# Reshaping a minibinder against pseudouridine synthase

The starting design was a 70-residue minibinder with three helices, set against a gammaproteobacterial pseudouridine synthase. Every structure and binding outcome here was computed, and none was measured.

Target sequence: AGQEMSKTYHAIVRGWREEAGELDYALKVELDKIADKFASQEKEAQDAITLYKPLAKVEVPYSTGKFPTTRYGLMELKPKTGRKHQLRRHMAHLRHPIVGDTTHGDGKHNKLFREEFDAPRLLLHASELRFVHPYTQQEVVIRA

Starting binder sequence: MKRFSRRDGKEELKAMIRRLKDPSHEEFARKFIAVFGKPPGKSDKDDPEVRKKLEEAINEFFNFLSPDWW

Backbone model:
């Protein structure tokens, strides 16, 4: 295997989480829609590991359910494996779905962002890439 | 004394949303190309292990930026 890159993302998620952590939770392979019509057997889960770190918390005066306000957080996410939709699925598993995710997310929060904040998009952003340059053997850090 | 006011977090959330705007993908692509756009020195371009590592890095970069992958 070649040298792995260190990947860092930021996301806006539903809810607040107080502590950083590691989620080690295997994910089943997602088949594309056409191939799924012909697949009759369950696929085995593949290892998947994501580091998460809460960076900021906000509470806005909009209701999305029973309470008069709604909580959102900014999360730093570092996937250590590369499974399809890994960050989106892992955050949903923690009950902090990423805002704007129409597959694994929560439509009430997606609607709020679309209608009140003009943000009808997946709020998941690549922020930093680190790797060892194959020629110079020095670490390269690319940030946005 | 602390106030128990419901300060409006809307402006803070708007600022978070702005931090996640897409210009970073274009900047990442430009910086990545600059790192790998220079030819290798001497005969490094003929080394099959160096070519394999370069190809792997390019593939990982496209995966990193894929809008639908993560």

The binder's first helix laid Leu13, Met16, Ile17 and Leu20 across a largely hydrophobic target surface including Ile12, Val58, Phe113, Phe117 and Leu123. Its second and third helices covered the target's strands around Leu129, Phe131 and Ile142, and its tail made backbone hydrogen bonds with target residues His85 to Arg88.

Each variant was built on and compared with the reference, the best design up to that point. Mutated residues always belong to the binder, and the residues they touch belong to the target.

## Glu12→Gln, Ile17→Asn and Leu54→Ile

In helix 1, Glu12 touched Val58, while Ile17 nestled among Ile12, Phe113, Phe117, Ala119 and Leu123. Leu54, in helix 3, grazed Pro134 and Tyr135.

These mutations were predicted to make a far looser binder and were dropped. No reliable pose emerged. Asn17 was the likeliest culprit, since a polar amide gives up water for little return among hydrophobic side chains.

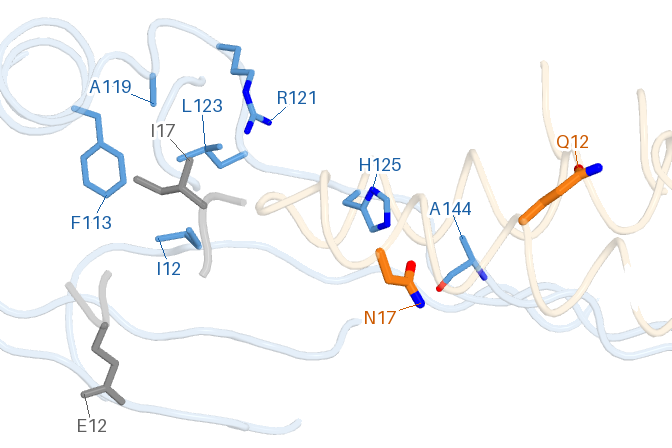
Ile17→Asn and Glu12→Gln, overlaid on the earlier pose near target Ile12, Phe113 and Leu123, with old side chains gray, new ones orange and target residues blue. The close-ups each come from a single predicted structure, whose polar contacts are dashed; only those that persist from model to model count as bonds in the text.

## Arg3→Thr, Lys14→Arg, Phe28→Met and Trp70→Gln

Arg3 had no steady partner, and Lys14 touched Phe117. Phe28, in helix 2, covered Ala126 to Glu128 and Ile142 to Ala144. The terminal Trp70 contacted Tyr9, Pro79, Leu87 and their neighbors.

The predicted effect on binding was favorable, and this variant became the reference. Gln70 preserved the hydrogen bond to Tyr9 and the backbone bonds to Gln86, Leu87 and Arg88, suggesting that the large ring was dispensable. Arg14 still touched Phe117, while Thr3 and Met28 had no steady partners. The contacts did not explain the gain.

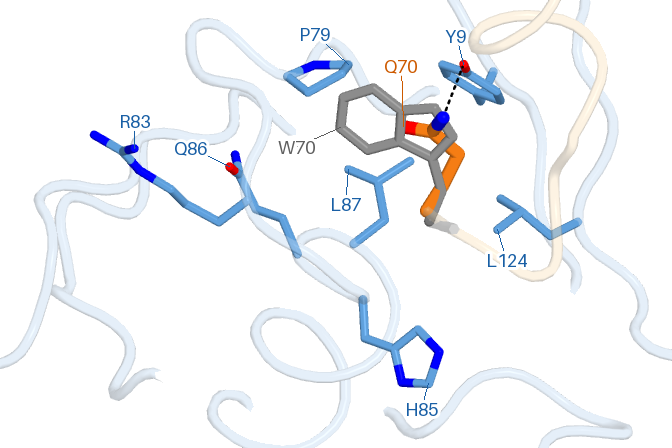
Trp70→Gln beside target Tyr9, Pro79, Gln86 and Leu87.

## Lys10→Leu, Met16→Leu, Pro40→Val and Lys53→Ile

In helix 1, Lys10 lay against Pro61, Tyr62 and Phe117, and Met16 against Ile12, Ala56, Val58 and Leu74. Pro40, in a loop, touched Tyr135, and Lys53, in helix 3, touched Pro134.

The variant was expected to grip far more loosely and was discarded. It had no dependable pose to inspect. Branched leucine may have fitted less well than flexible methionine, or losing proline may have relaxed the loop.

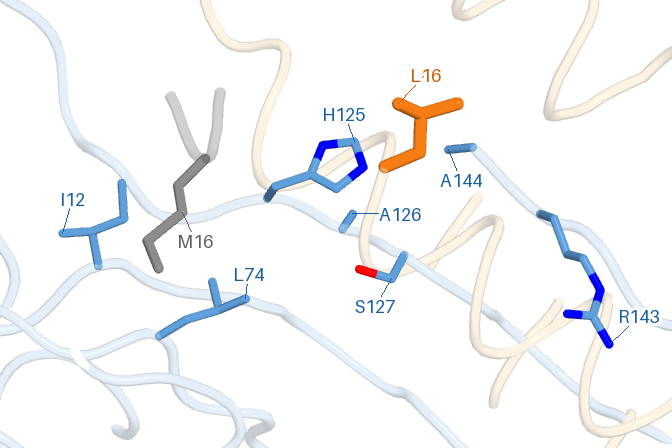
Met16→Leu, overlaid on the earlier pose near target Ile12 and Leu74.

## Asp44→Val, Phe61→Leu and Leu65→Ser

Asp44, in a loop, brushed Tyr135. In helix 3, Phe61 rested on Leu129 and Ile142, and Leu65 grazed Ala126 and Ala144.

The modelled binder was looser, so the reference stayed. Val44 settled against Tyr135, but Leu61 reached only Leu129 and Ser65 had no steady contact. The smaller side chains probably left this nonpolar surface less well covered.

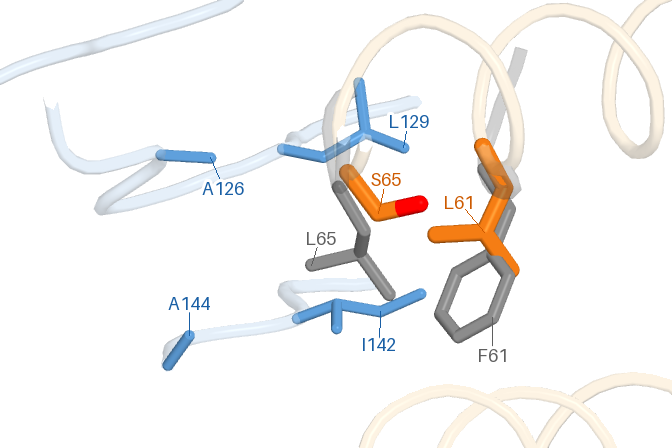
Phe61→Leu and Leu65→Ser near target Ala126, Leu129, Ile142 and Ala144.

## Pro39→Gly, Leu65→Val and Asp68→Glu

Pro39, in a loop, had no steady partner, and Leu65 sat at the edge of Ala126 and Ala144. In the tail, Asp68's backbone hydrogen-bonded to His85 and Arg88.

The predicted effect was neutral, and nothing was carried forward. Gly39 brushed Tyr135, Val65 lost its light contacts, and Glu68 kept the bond to His85. These side chains apparently contributed little.

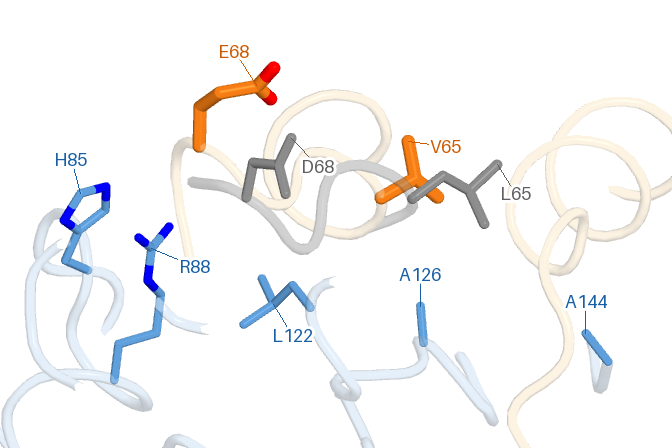
Asp68→Glu and Leu65→Val near target His85, Arg88, Ala126 and Ala144.

## Ser5→Glu, Ala57→Leu and Pro67→Val

Ser5, in the N-terminal strand, had no steady partner. Ala57, in helix 3, touched Phe131, and Pro67, in the tail, touched Leu124.

This variant was computed to grip more tightly and became the reference. Leu57 reached Gln3, Met5, Phe131 and Pro134, while Val67 added Tyr9 and His125. Glu5 still had no steady contact. Fuller hydrophobic packing probably helped, although the credit could not be divided between Leu57 and Val67.

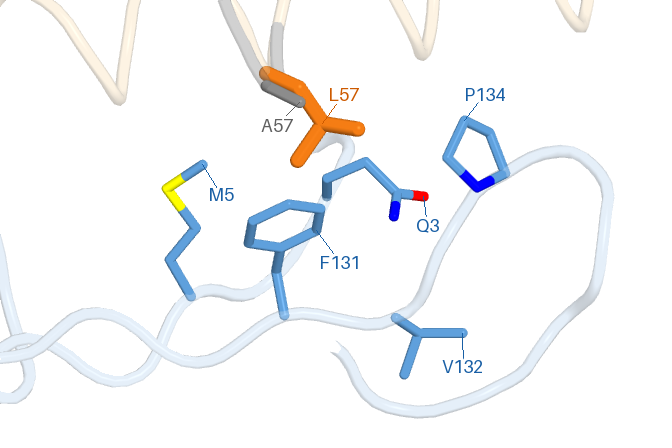
Ala57→Leu among target Gln3, Met5, Phe131 and Pro134.

## Gly9→Ile, Met28→Ile and Lys45→Met

Gly9, in helix 1, lay lightly against Val58 to Val60. Met28 now touched Ile142 to Ala144, and Lys45, in a loop, brushed Tyr135.

The mutations were predicted to loosen binding and were not kept. Ile9 contacted Val60 and Met45 contacted Tyr135, but Ile28 retained only Ala144. Isoleucine's shorter reach may have hurt, as may its bulk where glycine had allowed a close approach.

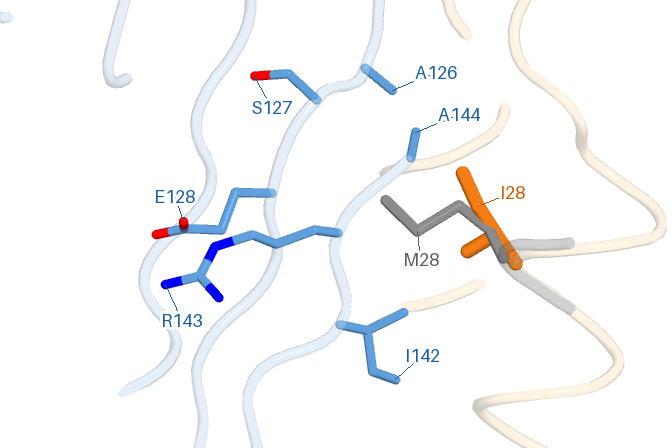
Met28→Ile near target Ile142, Arg143 and Ala144.

## Leu13→Met, Lys21→Glu and Val50→Tyr

Leu13 sat among Ile12, Val58, Val60, Phe113 and Phe117. Further along helix 1, Lys21's backbone hydrogen-bonded to His125. Val50, in helix 3, touched Tyr135.

The computed effect was favorable, making this the new reference. Met13 kept leucine's partners and added Tyr72, Glu21 formed a salt bridge with Arg121, and Tyr50 covered Pro134 as well as Tyr135. The binder's Phe4 also gained backbone hydrogen bonds with Lys57 and Glu59, pairing with the target's strand. Better packing, complementary charge and strand pairing could all have contributed.

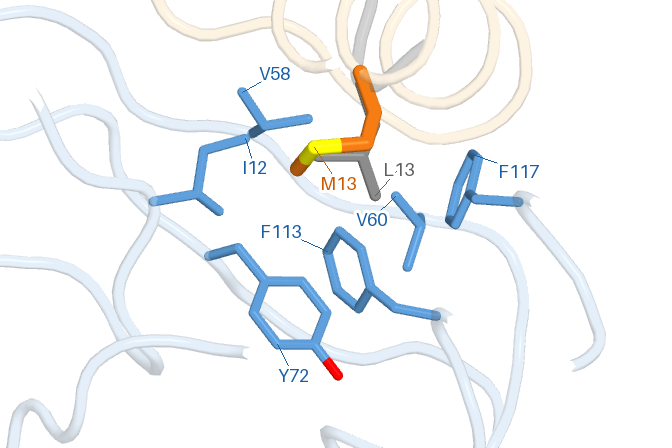
Leu13→Met among target Ile12, Val58, Val60, Tyr72, Phe113 and Phe117.

## Lys10→Ala, Phe61→Val and Gln70→Met

Lys10 spanned Pro61, Tyr62 and Phe117, Phe61 rested on Leu129, and Gln70 hydrogen-bonded to Tyr9.

The predicted grip was looser, and the reference stood. Ala10 reached only Pro61, and Val61 scarcely met Leu129. Met70 kept the backbone bonds and added Pro79, but lost the hydrogen bond to Tyr9. Any of these losses could have mattered, and a smaller residue at binder position 61 had again accompanied a decline.

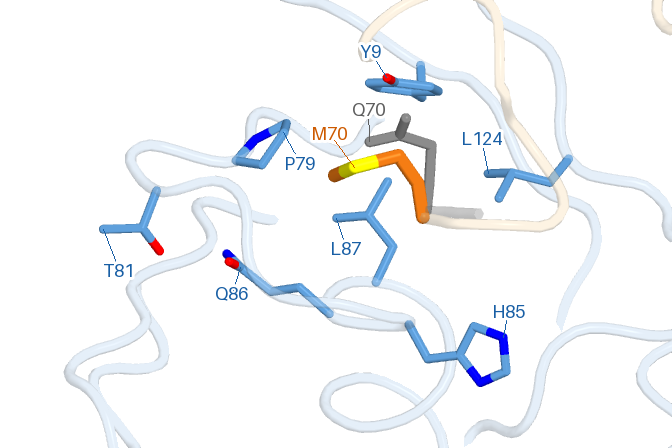
Gln70→Met beside target Tyr9, Pro79 and Leu87.

## Met16→Leu, Lys31→Arg and Asp68→Lys

Met16 touched Val58 and Leu74. Lys31, in helix 2, lay on Ile142 and hydrogen-bonded to the backbone of Arg143. Asp68's backbone bound His85 and Arg88.

This set made a looser binder in the prediction and was dropped. Leu16 lost Val58, and Arg31 only skimmed its partners. Lys68 kept the backbone bonds but put a positive charge near Arg88. Poorer packing and charge repulsion were both plausible causes.

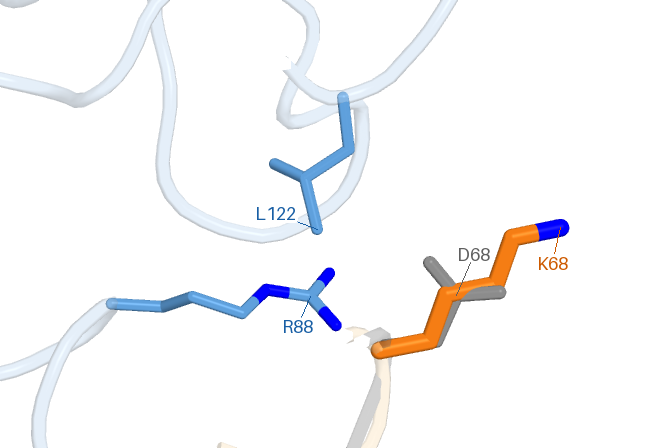
Asp68→Lys near target Arg88 and Leu122.

## Met1→Leu, Arg6→Lys and Phe32→Tyr

Met1 touched Glu18 and Pro54 to Lys57, and Arg6 made a backbone hydrogen bond with Glu59. Phe32, in helix 2, lay on Phe131 and Ile142.

The modelled effect was unfavorable, so the reference remained. Leu1 kept the same partners and Tyr32 added Leu129, but Lys6 lost its bond to Glu59. Shifted strand pairing or a hydroxyl in nonpolar surroundings may have been costly; the contacts did not settle it.

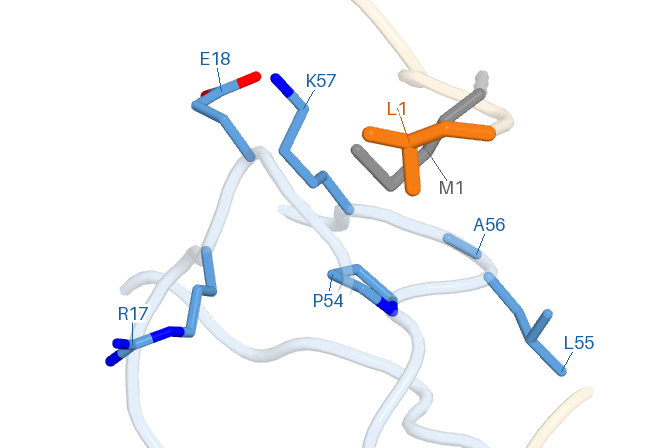
Met1→Leu beside target Glu18 and Pro54 to Lys57.

## Arg19→Ile, Val35→Tyr and Val67→Ala

Arg19, in helix 1, grazed His125. Val35, in helix 2, touched Val140, and Val67 met Tyr9, Leu124 and His125.

The variant was expected to hold less tightly and was set aside. Ile19 remained peripheral and Tyr35 added His133, but Ala67 kept only Leu124. Alanine was probably too small to fill the space that valine had occupied.

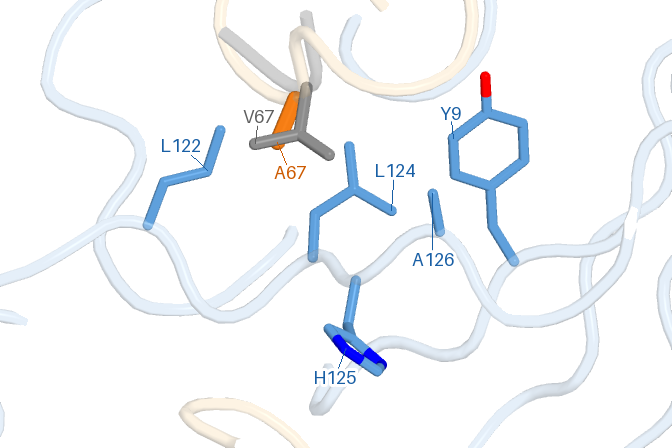
Val67→Ala near target Tyr9, Leu124 and His125.

## Ile17→Val, Glu60→Asp and Phe64→Trp

Ile17 touched Phe113, Phe117, Ala119 and Leu123. In helix 3, Glu60 touched Met5, and Phe64 sat among Lys7, Tyr9, Ala126, Glu128 and Leu129.

Predicted binding was neither tighter nor looser, and the reference was retained. Val17 lost Phe117 and Ala119, Asp60 kept Met5, and Trp64 added hydrogen bonds to the backbones of Thr8 and Glu128. Gains and losses may have cancelled. Unlike asparagine, valine kept binder position 17 hydrophobic, which perhaps explained why it was tolerated.

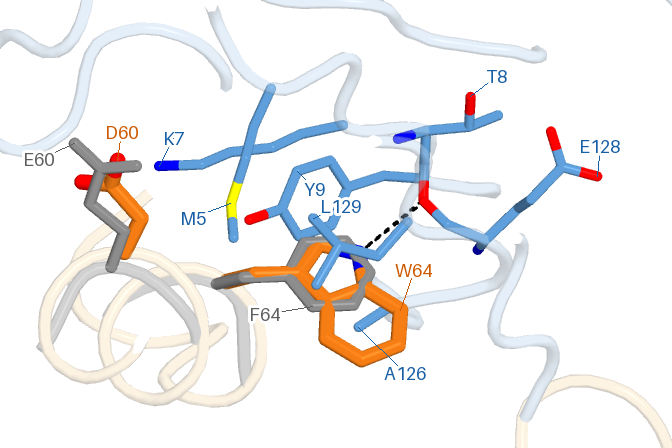
Phe64→Trp and Glu60→Asp near target Met5, Thr8, Tyr9, Glu128 and Leu129.

## Met1→Tyr, Pro39→Leu and Gly41→Tyr

Met1 lay along Glu18 and Pro54 to Lys57, while loop residues Pro39 and Gly41 had no steady partners.

The computed effect was neutral, and the mutations were not adopted. Tyr1 kept only Lys57, Leu39 reached Tyr135, and Tyr41 brushed it. Contacts at these margins seemed to matter little.

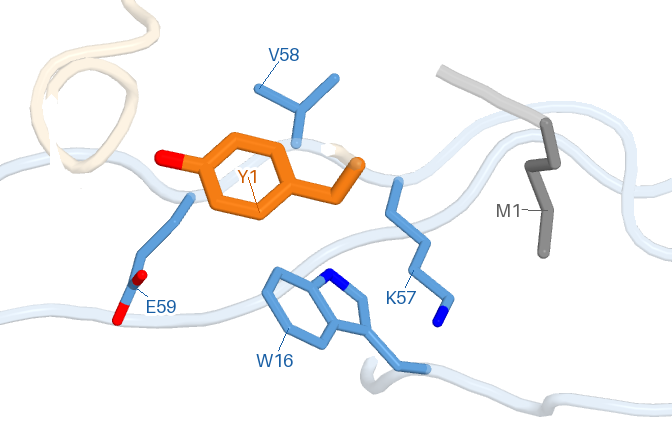
Met1→Tyr near target Trp16 and Lys57, with the old binder overlaid on the new pose.

## Phe64→Tyr, Leu65→Met and Gln70→Arg

Phe64 occupied its site between Tyr9 and Leu129, and Leu65 grazed Ala126. Gln70 hydrogen-bonded to Tyr9 and to the backbone from Gln86 to Arg88.

The predicted grip was far looser, and the variant was discarded. Tyr64 gained hydrogen bonds to the backbones of Thr8, Ser127 and Glu128, and Met65 stayed peripheral. Arg70 bonded to Thr81's backbone but lost Gln86 and came close to the positively charged Lys7. Repulsion was a plausible cause, though burying tyrosine's hydroxyl may also have cost more than its bonds repaid.

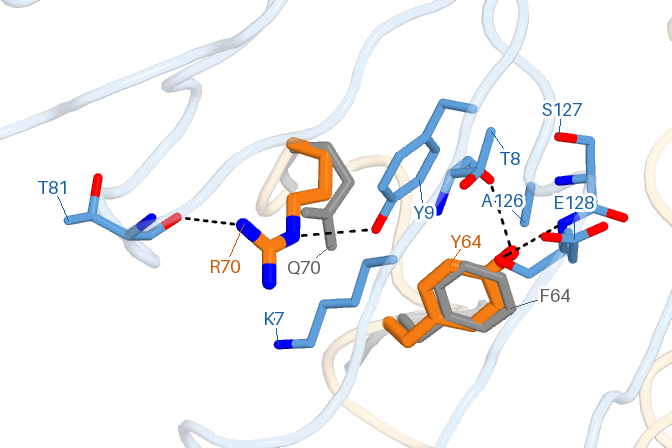
Phe64→Tyr and Gln70→Arg near target Lys7, Thr8, Tyr9, Thr81 and Glu128.

## Met1→Thr, Lys10→Leu, Glu60→Tyr and Leu65→Met

Met1 lay along Glu18 and Pro54 to Lys57, and Lys10 against Pro61, Tyr62 and Phe117. Glu60 touched Met5, and Leu65 grazed Ala126.

Predicted binding was about the same, so the reference stayed. Thr1 and Met65 had no steady contacts, while Tyr60 added Ser6, Lys7 and Leu129. Leu10 kept all of lysine's partners, suggesting that this site needed carbon bulk more than charge. Lys10→Leu alone therefore probably had not caused the earlier loss of the pose.

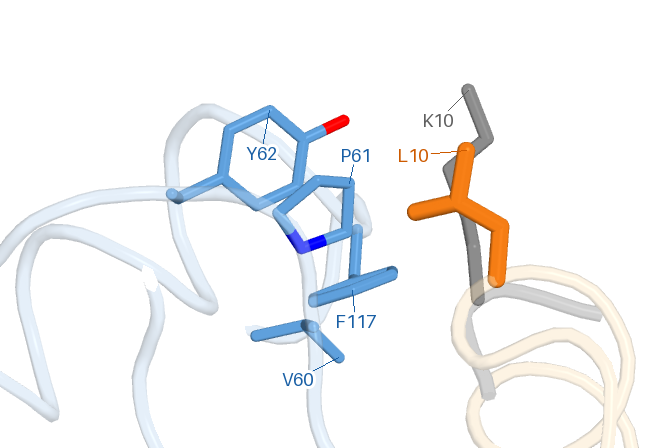
Lys10→Leu beside target Pro61, Tyr62 and Phe117.

## The final design and what the target wants

The best design combined Arg3→Thr, Lys14→Arg, Phe28→Met and Trp70→Gln; Ser5→Glu, Ala57→Leu and Pro67→Val; and Leu13→Met, Lys21→Glu and Val50→Tyr. It was predicted to bind far better than the starting design, with a confidently modelled interface.

Final binder sequence: MKTFERRDGKEEMRAMIRRLEDPSHEEMARKFIAVFGKPPGKSDKDDPEYRKKLEELINEFFNFLSVDWQ

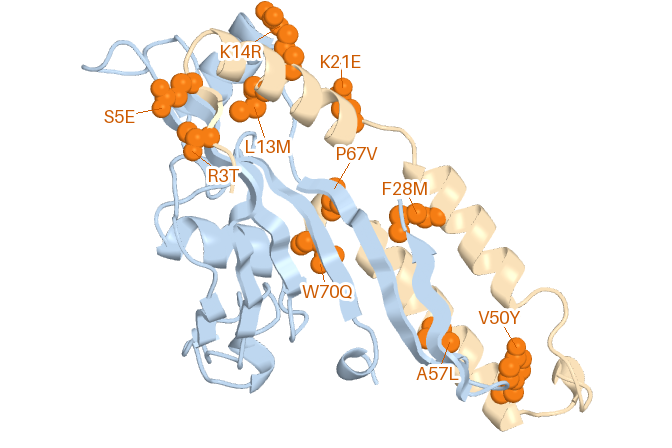
The final complex, with the target pale blue, the binder pale orange and side chains that differ from the start as orange spheres.

Because mutations always came in groups, each position's role remained an inference. The predictions favored a hydrophobic face on binder helix 1, with methionines at 13 and 16 and isoleucine or valine at 17, covering the target's Val58, Leu74 and Phe113 region. They also favored a substantial side chain at binder position 10 and an acid at 21, opposite the target's Arg121.

Over the target's Leu129, Phe131 and Pro134, they favored the binder's Phe32, Tyr50, Leu57 and Phe61, with phenylalanine or tryptophan at 64. Backbone hydrogen bonds secured both ends of the binder, and the preferred tail carried Val67 and a neutral, hydrogen-bonding Gln70 beside the target's Tyr9.

The predictions argued against a polar residue at binder position 17, leucine at 16, smaller side chains at 61 or 67, and positive charges in the tail near the target's Lys7 and Arg88. Extra loop contacts with the target's Tyr135 brought no evident predicted benefit.